Q: What chemical problem does this site on the bacterial DUF1905 domain-containing protein pose?

A: Its strands and loops present aromatic side chains among small polar residues and lysines. A binder has to cover greasy rings while leaving nearby polar groups with partners or access to water. All outcomes here are predictions from modeled complexes, so neither structures nor binding are measured.

Q: The target sequence is: MKPKTYTFKAKLWIYPGNTAWHFVTINKVLAKKINDDRMEPRGGWGSIPMTVSVGDTVWDTSIFWSKDGTFLLPIKNEVRKKEGIYADDTVHVTLATRHR

The starting minibinder, our first lead, is: DVPAPGEESPDQLREELTRVVREMGVDESDVNVLWFLRGGEAVYQLITEDGRVLFRAMAPRNAPPADAERVVAALRARLRELQ

Modelled complex:
């Protein structure tokens, strides 16, 4: 089985609170498609492992279900610094499913 | 839906769990608490920025005190293990 890939644009935003984490939101339509495309049962467990590409940076992380029926993708500081992206920027993202 | 007296909404319990993380001296820049609904239950996750889930627990969507206490206690135990 080939990994599935998804490409989208989303605004980088800061999670409220003291942590200052940055996320992009995978909207409901795409989130549903990603969840429905999974071969394994049990999308209700809250995370899907992904290899992520932004600009020239590729790294492994997960996307996480949110209370709003979307997935959230954290963009860690290392990536943000390397790619020169900041809150409110539109980020072009490619996700690829990965096995655990 | 509105929690009954003594119950906690998912946002209330998430906030309480976040306070526990802070109280336990965990570097808040490294972790966050999220929740989502699954089949009438709220699932709480302590996540890292690199995509790991350090803690996961479920409670009724509006958690009675015993369930909220159980989840809080489980998180405290997990945080001790991580330190």
């Amino acid at each position: 089985m080939k990994p599935k890939t998804y490409t989208f644009k989303a605004k980088l935003w800061i999670y409220p609170g003291n942590t200052a984490w940055h996320f992009v939101t995978i909207n409901k339509v795409l989130a549903k498609k990603i969840n429905d495309d999974r071969m394994e049962p049990r999308g209700g467990w809250g995370s899907i492992p992904m290899t992520v590409s932004v600009g020239d940076t590729v790294w492994d992380t997960s996307i996480f279900w949110s209370k709003d029926g979307t997935f959230l993708l954290p963009i860690k500081n290392e990536v943000r610094k390397k790619e020169g992206i900041y809150a409110d920027d539109t980020v072009h993202v490619t996700l690829a499913t990965r096995h655990r | 839906d509105v929690p009954a007296p003594g119950e906690e909404s998912p946002d209330q319990l998430r906030e309480e769990l976040t306070r526990v993380v802070r109280e336990m001296g965990v570097d808040e820049s490294d972790v966050n608490v999220l929740w989502f609904l699954r089949g009438g239950e709220a699932v709480y996750q302590l996540i890292t920025e690199d995509g790991r889930v350090l803690f996961r627990a479920m409670a009724p969507r509006n958690a009675p005190p015993a369930d909220a206490e159980r989840v809080v206690a489980a998180l405290r135990a997990r945080l001790r293990e991580l330190q």

Binder R22, in the first helix, only grazes target N18. Is predicted binding up, down or flat after R22N?

A: Flat, so the lead stays. The shorter asparagine makes no lasting contact, and the arginine probably contributes little to begin with.

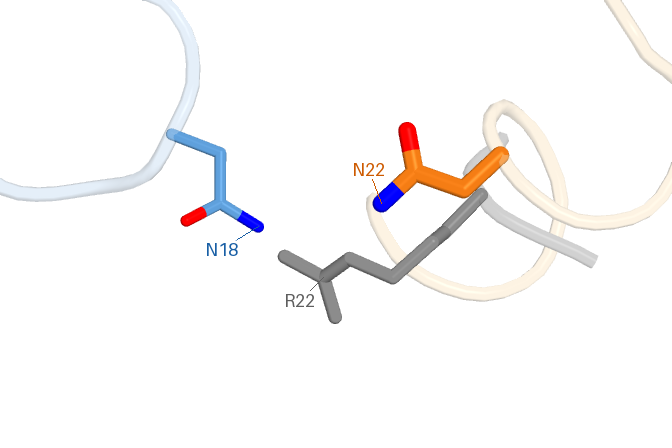
R22N is shown near target N18, with the old side chain gray, the new one orange and target residues blue. In every panel, a dashed line is a polar contact in that particular model; the text follows the consensus of the predictions, so the two can differ.

Q: L34, in the binder's first strand, rests against target Y15 and F64. Where does the L34Y variant stand relative to the current lead?

A: Far behind in predicted binding. Tyrosine keeps both partners, reaches target L72 and hydrogen bonds to the target's W65 backbone, but the pose shifts. Despite new contacts with target W13 and W21, binder D11 and W35 lose their salt bridge and backbone pairing with target K67. The ring probably needs more room than the original pose allows.

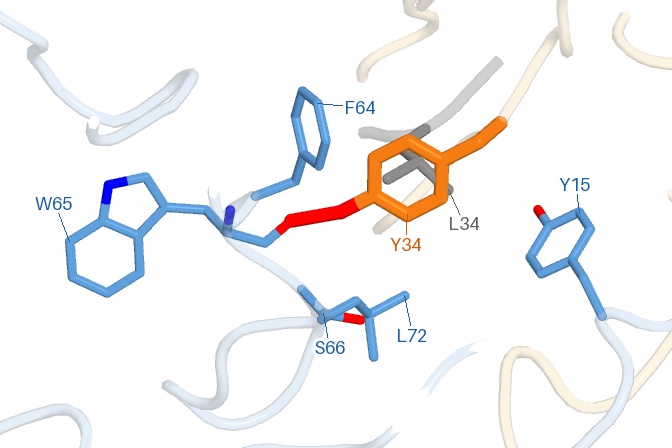
L34Y is shown with target Y15, F64, W65 and L72.

Q: Binder loop residue G51 hydrogen bonds through its backbone to target T61 and S62. Does G51S cost any binding?

A: Yes, predicted binding falls. Serine still hydrogen bonds to both residues, while backbone bonds to the target's N18 and W21 rearrange elsewhere. The contacts don't explain the loss, though this loop may need glycine's small size or backbone freedom.

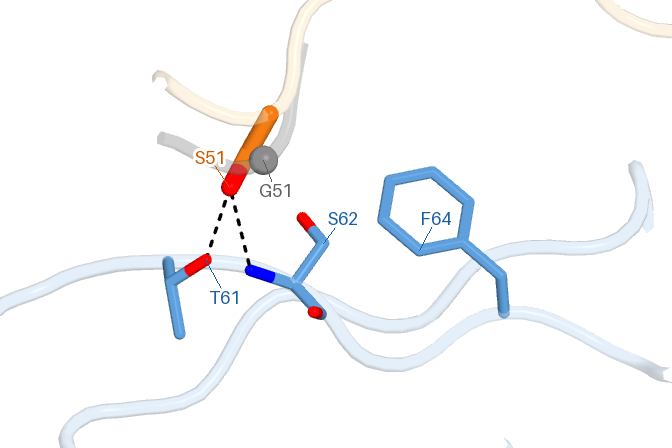
G51S is shown with target T61, S62 and F64.

Q: Q45, in the binder's second strand, lies against target G46 and hydrogen bonds to its backbone. Up, down or flat after Q45L?

A: Sharply down, as modeled. Leucine cannot make that bond and only brushes target W45, G46 and F64. The links from binder D11 and W35 to target K67 also disappear. Exposed backbone here seems to prefer a polar neighbor.

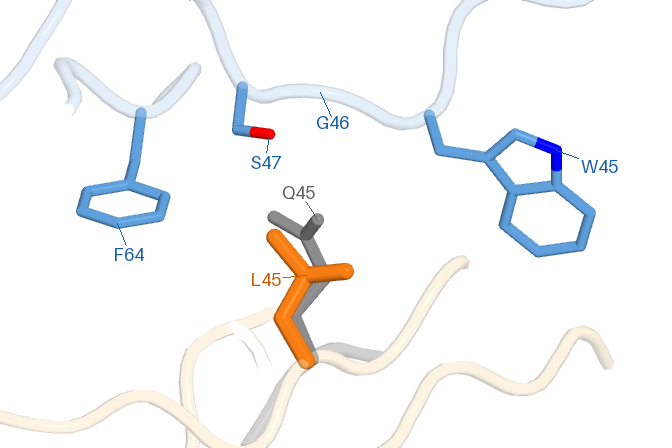
Q45L is shown with target W45, G46 and F64.

Q: Binder R38, in the first strand, leans on target W45, and G51 has its backbone bonds to target T61 and S62. Where does R38K/G51E stand?

A: Far behind, with no reliable bound arrangement predicted. Glutamate may crowd the glycine's position, consistent with the serine result, but lysine may also cover the tryptophan less well than arginine's flat guanidinium. Their effects can't be separated.

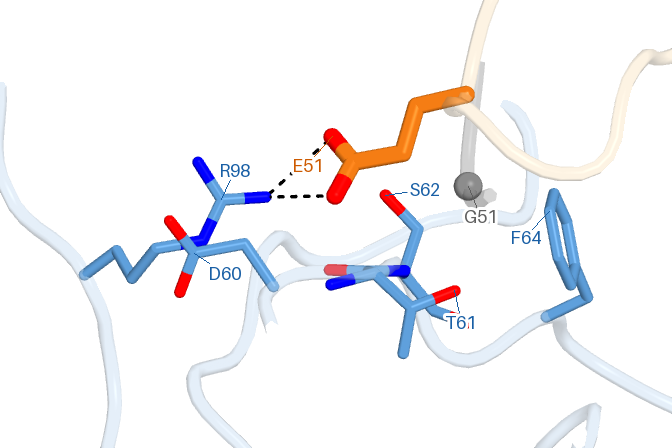
G51E is shown with target D60, T61, S62 and F64.

Q: E28, in a binder loop, has only glancing contact with target N18 and T19. Is there a cost to E28M?

A: No, predicted binding holds, and the lead is unchanged. M28 hydrogen bonds to target N18 through its backbone, something that needs no particular side chain.

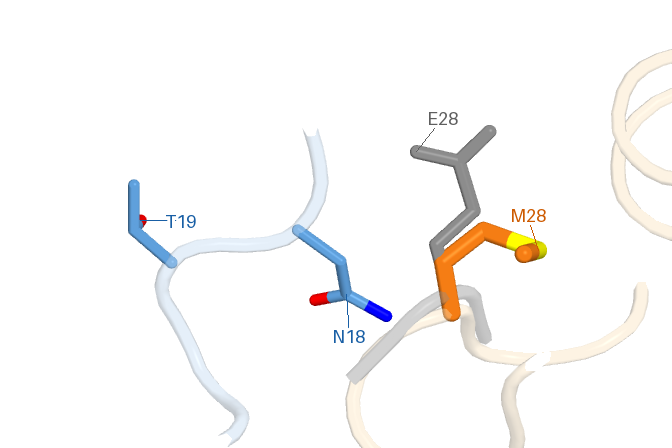
E28M is shown with target N18 and T19.

Q: F36, in the binder's first strand, sits against target W45, G46 and W65. Which way does binding go with F36Y?

A: Up in the predictions, and this variant becomes the current lead. Tyrosine contacts target G46, W65 and S66 and hydrogen bonds to the G46 backbone. Binder E28 also gains a backbone bond to target N18. The likely advantage is keeping an aromatic ring while adding a hydroxyl where the target offers a polar partner.

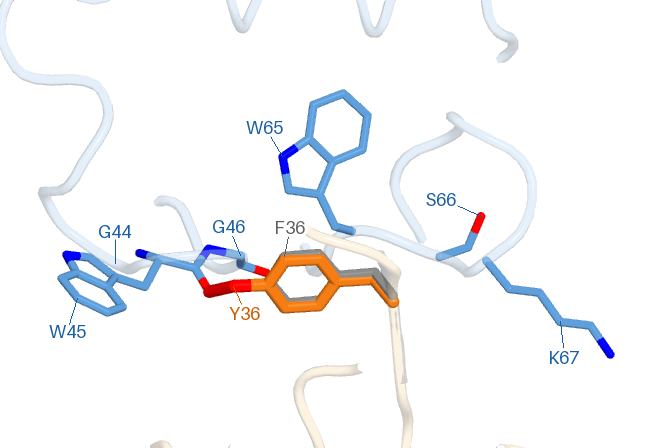
F36Y is shown with target W45, G46, W65 and S66.

Q: Next door, binder W35 lies along target K67. How does W35Y compare with the new lead?

A: It is predicted to fall far behind. Tyrosine still touches the lysine, and binder R56 gains a bond to the target's W45 backbone, but the salt bridge from binder D11 to K67 is lost. The broader tryptophan ring may hold the lysine in position for that pairing.

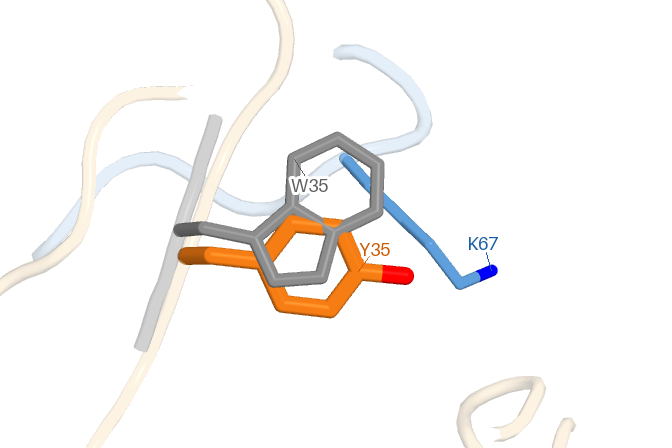
W35Y is shown with target K67.

Q: Binder loop residue S29 now just skims target A20 and W21. Do we lose anything with S29N?

A: No, modeled binding is about the same, and we keep the lead. Asparagine settles against target A20, probably too small a contact to matter.

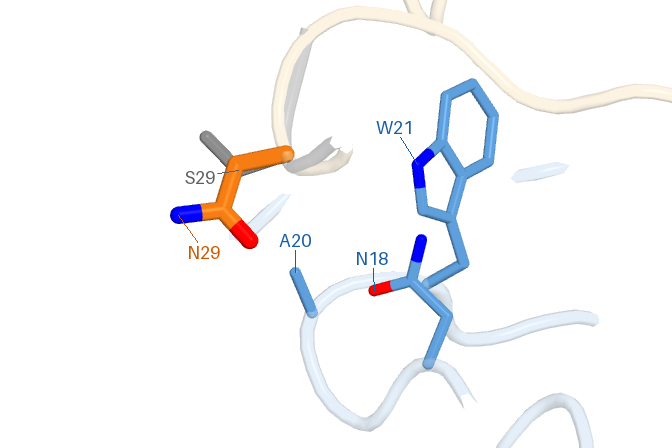
S29N is shown with target N18, A20 and W21.

Q: Binder V33, in the first strand, makes a backbone bond to target Y15, while I47, in the second, contacts target W21 and F64. Up, down or flat for V33F/I47Q?

A: Far down, and the prediction gives no dependable pose. Glutamine would put a polar amide against aromatic rings, and phenylalanine's bulk could disturb the binder's strand. Either or both could be responsible.

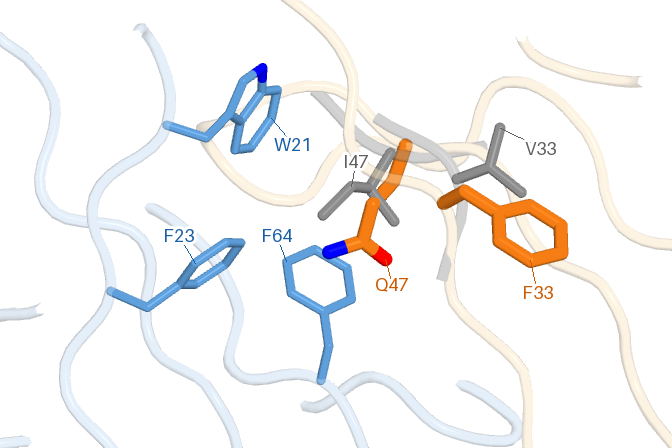
V33F/I47Q is laid onto the earlier design's pose, with target W21, F23 and F64.

Q: Binder loop residue E49 touches target W21 and K76 and makes a backbone bond to target T61. G51 bonds to target T61 and S62. Where does E49V/G51M rank?

A: Far behind the lead, again without a trustworthy modeled complex. Valine removes a negative charge near a lysine, and methionine adds bulk in place of glycine. Every G51 replacement so far accompanies a loss, but only serine is tested alone.

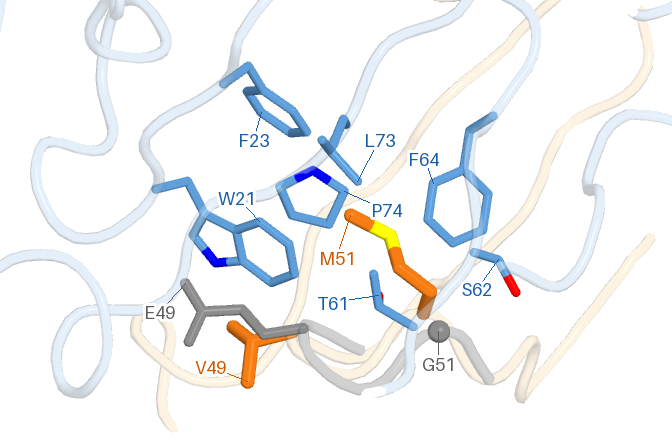
E49V/G51M is laid onto the earlier design's pose, with target W21, T61, S62 and F64.

Q: Take binder I47, against target W21 and F64, together with E49, beside target W21, K76 and T61. Does I47Y/E49Q cost binding?

A: Yes, the predicted loss is large. Tyrosine adds target F23 to its partners. Glutamine stays against target W21 and bonds to the A20 backbone, but leaves K76 and T61. Crowding by the ring or loss of the charge may outweigh the new contacts, and this pair cannot tell us which.

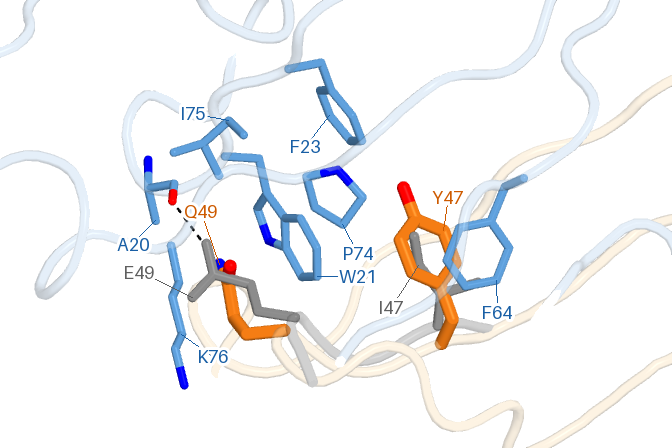
I47Y/E49Q is shown with target A20, W21, F23, F64 and K76.

Q: T48, in the binder's second strand, lightly brushes target W21 and F64. P65, in its second helix, has no lasting target contact. What direction does T48D/P65R take?

A: Predicted binding goes up, and both mutations enter the current lead. Aspartate only grazes target W21, and arginine makes no stable contact. Elsewhere, binder V31 and N32 gain hydrogen bonds to target N18 and binder L34 reaches target F23, while backbone bonds to target T61 are lost. The benefit may be indirect, and neither mutation can be credited alone.

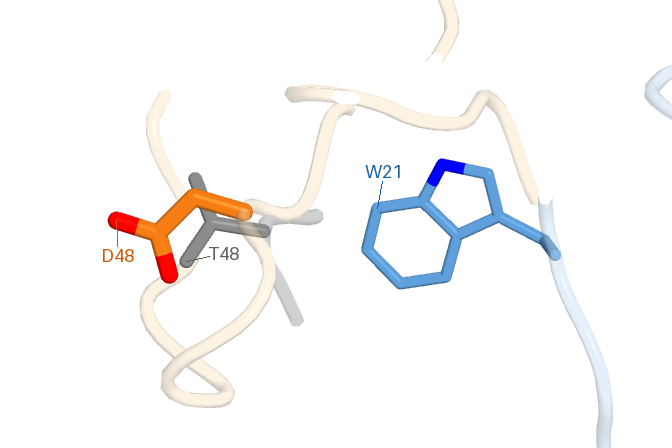
T48D is shown with target W21.

Q: In this lead, R14 of the binder's first helix rests on target Y15 and bonds to the target's G17 backbone. Where does R14A stand?

A: Level in predicted binding, so R14 stays. Alanine gives up those contacts, suggesting that they add little net benefit, perhaps because water competes for the arginine.

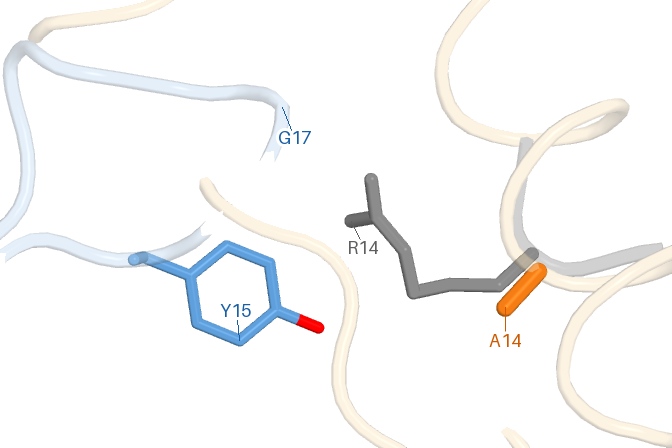
R14A is shown with target Y15 and G17.

Q: With binder R14 still against target Y15 and G17, and D48 hardly reaching target W21, does R14K/D48E carry a cost?

A: No, binding is expected to hold, and neither mutation is kept. Lysine hydrogen bonds to target Y15, glutamate skims target W21 and F64, and other contacts come and go. Both swaps preserve charge, and the alanine result already suggests that position 14 is tolerant.

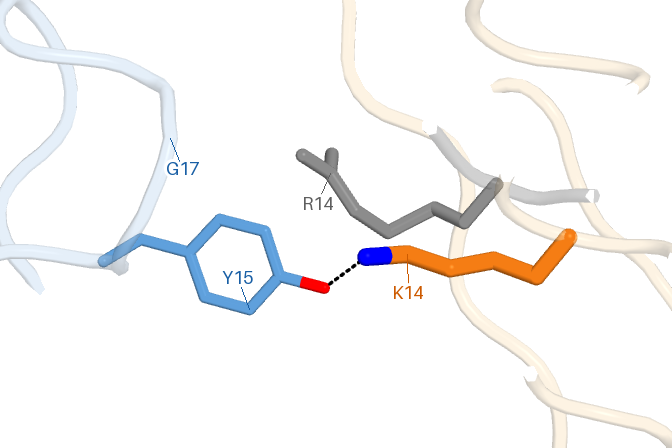
R14K is shown with target Y15 and G17.

Q: N32, in the binder's first strand, lies among target Y15, N18 and W21 and hydrogen bonds to N18. Is binding up, down or flat after N32L?

A: Up, as predicted, making this the current lead. Leucine keeps those neighbors and adds target F23. It gives up the side-chain hydrogen bond, and binder V31 and V33 lose backbone bonds, while L34 leaves target F23. Burying a nonpolar side chain among the rings probably more than repays those losses.

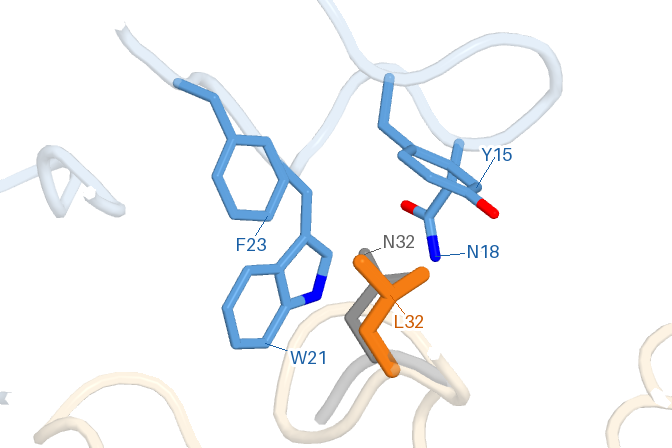
N32L is shown with target Y15, N18, W21 and F23.

Q: Which design is best overall?

A: N32L/F36Y/T48D/P65R, which has a confidently modeled interface and is predicted to bind far better than the start. Its sequence is: DVPAPGEESPDQLREELTRVVREMGVDESDVLVLWYLRGGEAVYQLIDEDGRVLFRAMAPRNAPRADAERVVAALRARLRELQ

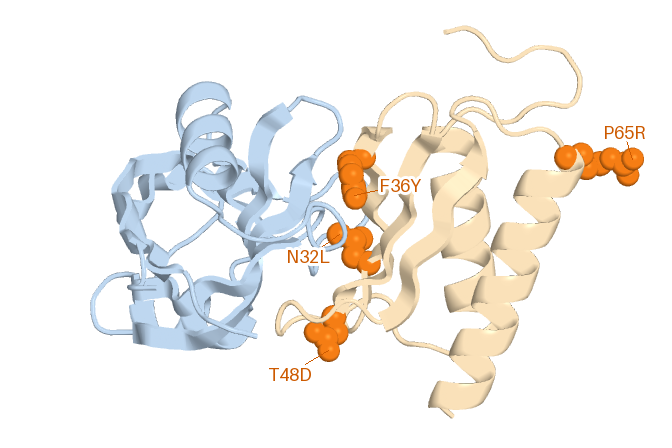
The final complex is shown with the target pale blue, the binder pale orange and the side chains that differ from the start as orange spheres.

Q: What does this target want from a binder?

A: The predictions favor aliphatic side chains at binder L32, L34 and I47, covering target Y15, W21, F23 and F64. They favor tyrosine at binder 36, where the ring meets target W45, G46, W65 and S66 and, in the final model, hydrogen bonds to the W45 backbone. Binder W35 and D11 hold target K67, and binder D50 pairs with target K76. Binder E28, V31 and G51 supply backbone bonds, while positions 14, 22, 28 and 29 tolerate the side chains tried.

The predictions argue against tyrosine at binder 34 or 35, leucine in place of Q45, and replacing G51. Changes to I47 and E49 also look risky, though they appear only in paired mutations. Extra contacts alone do not guarantee a predicted gain, and each variant that loses the salt bridge to target K67 falls far behind.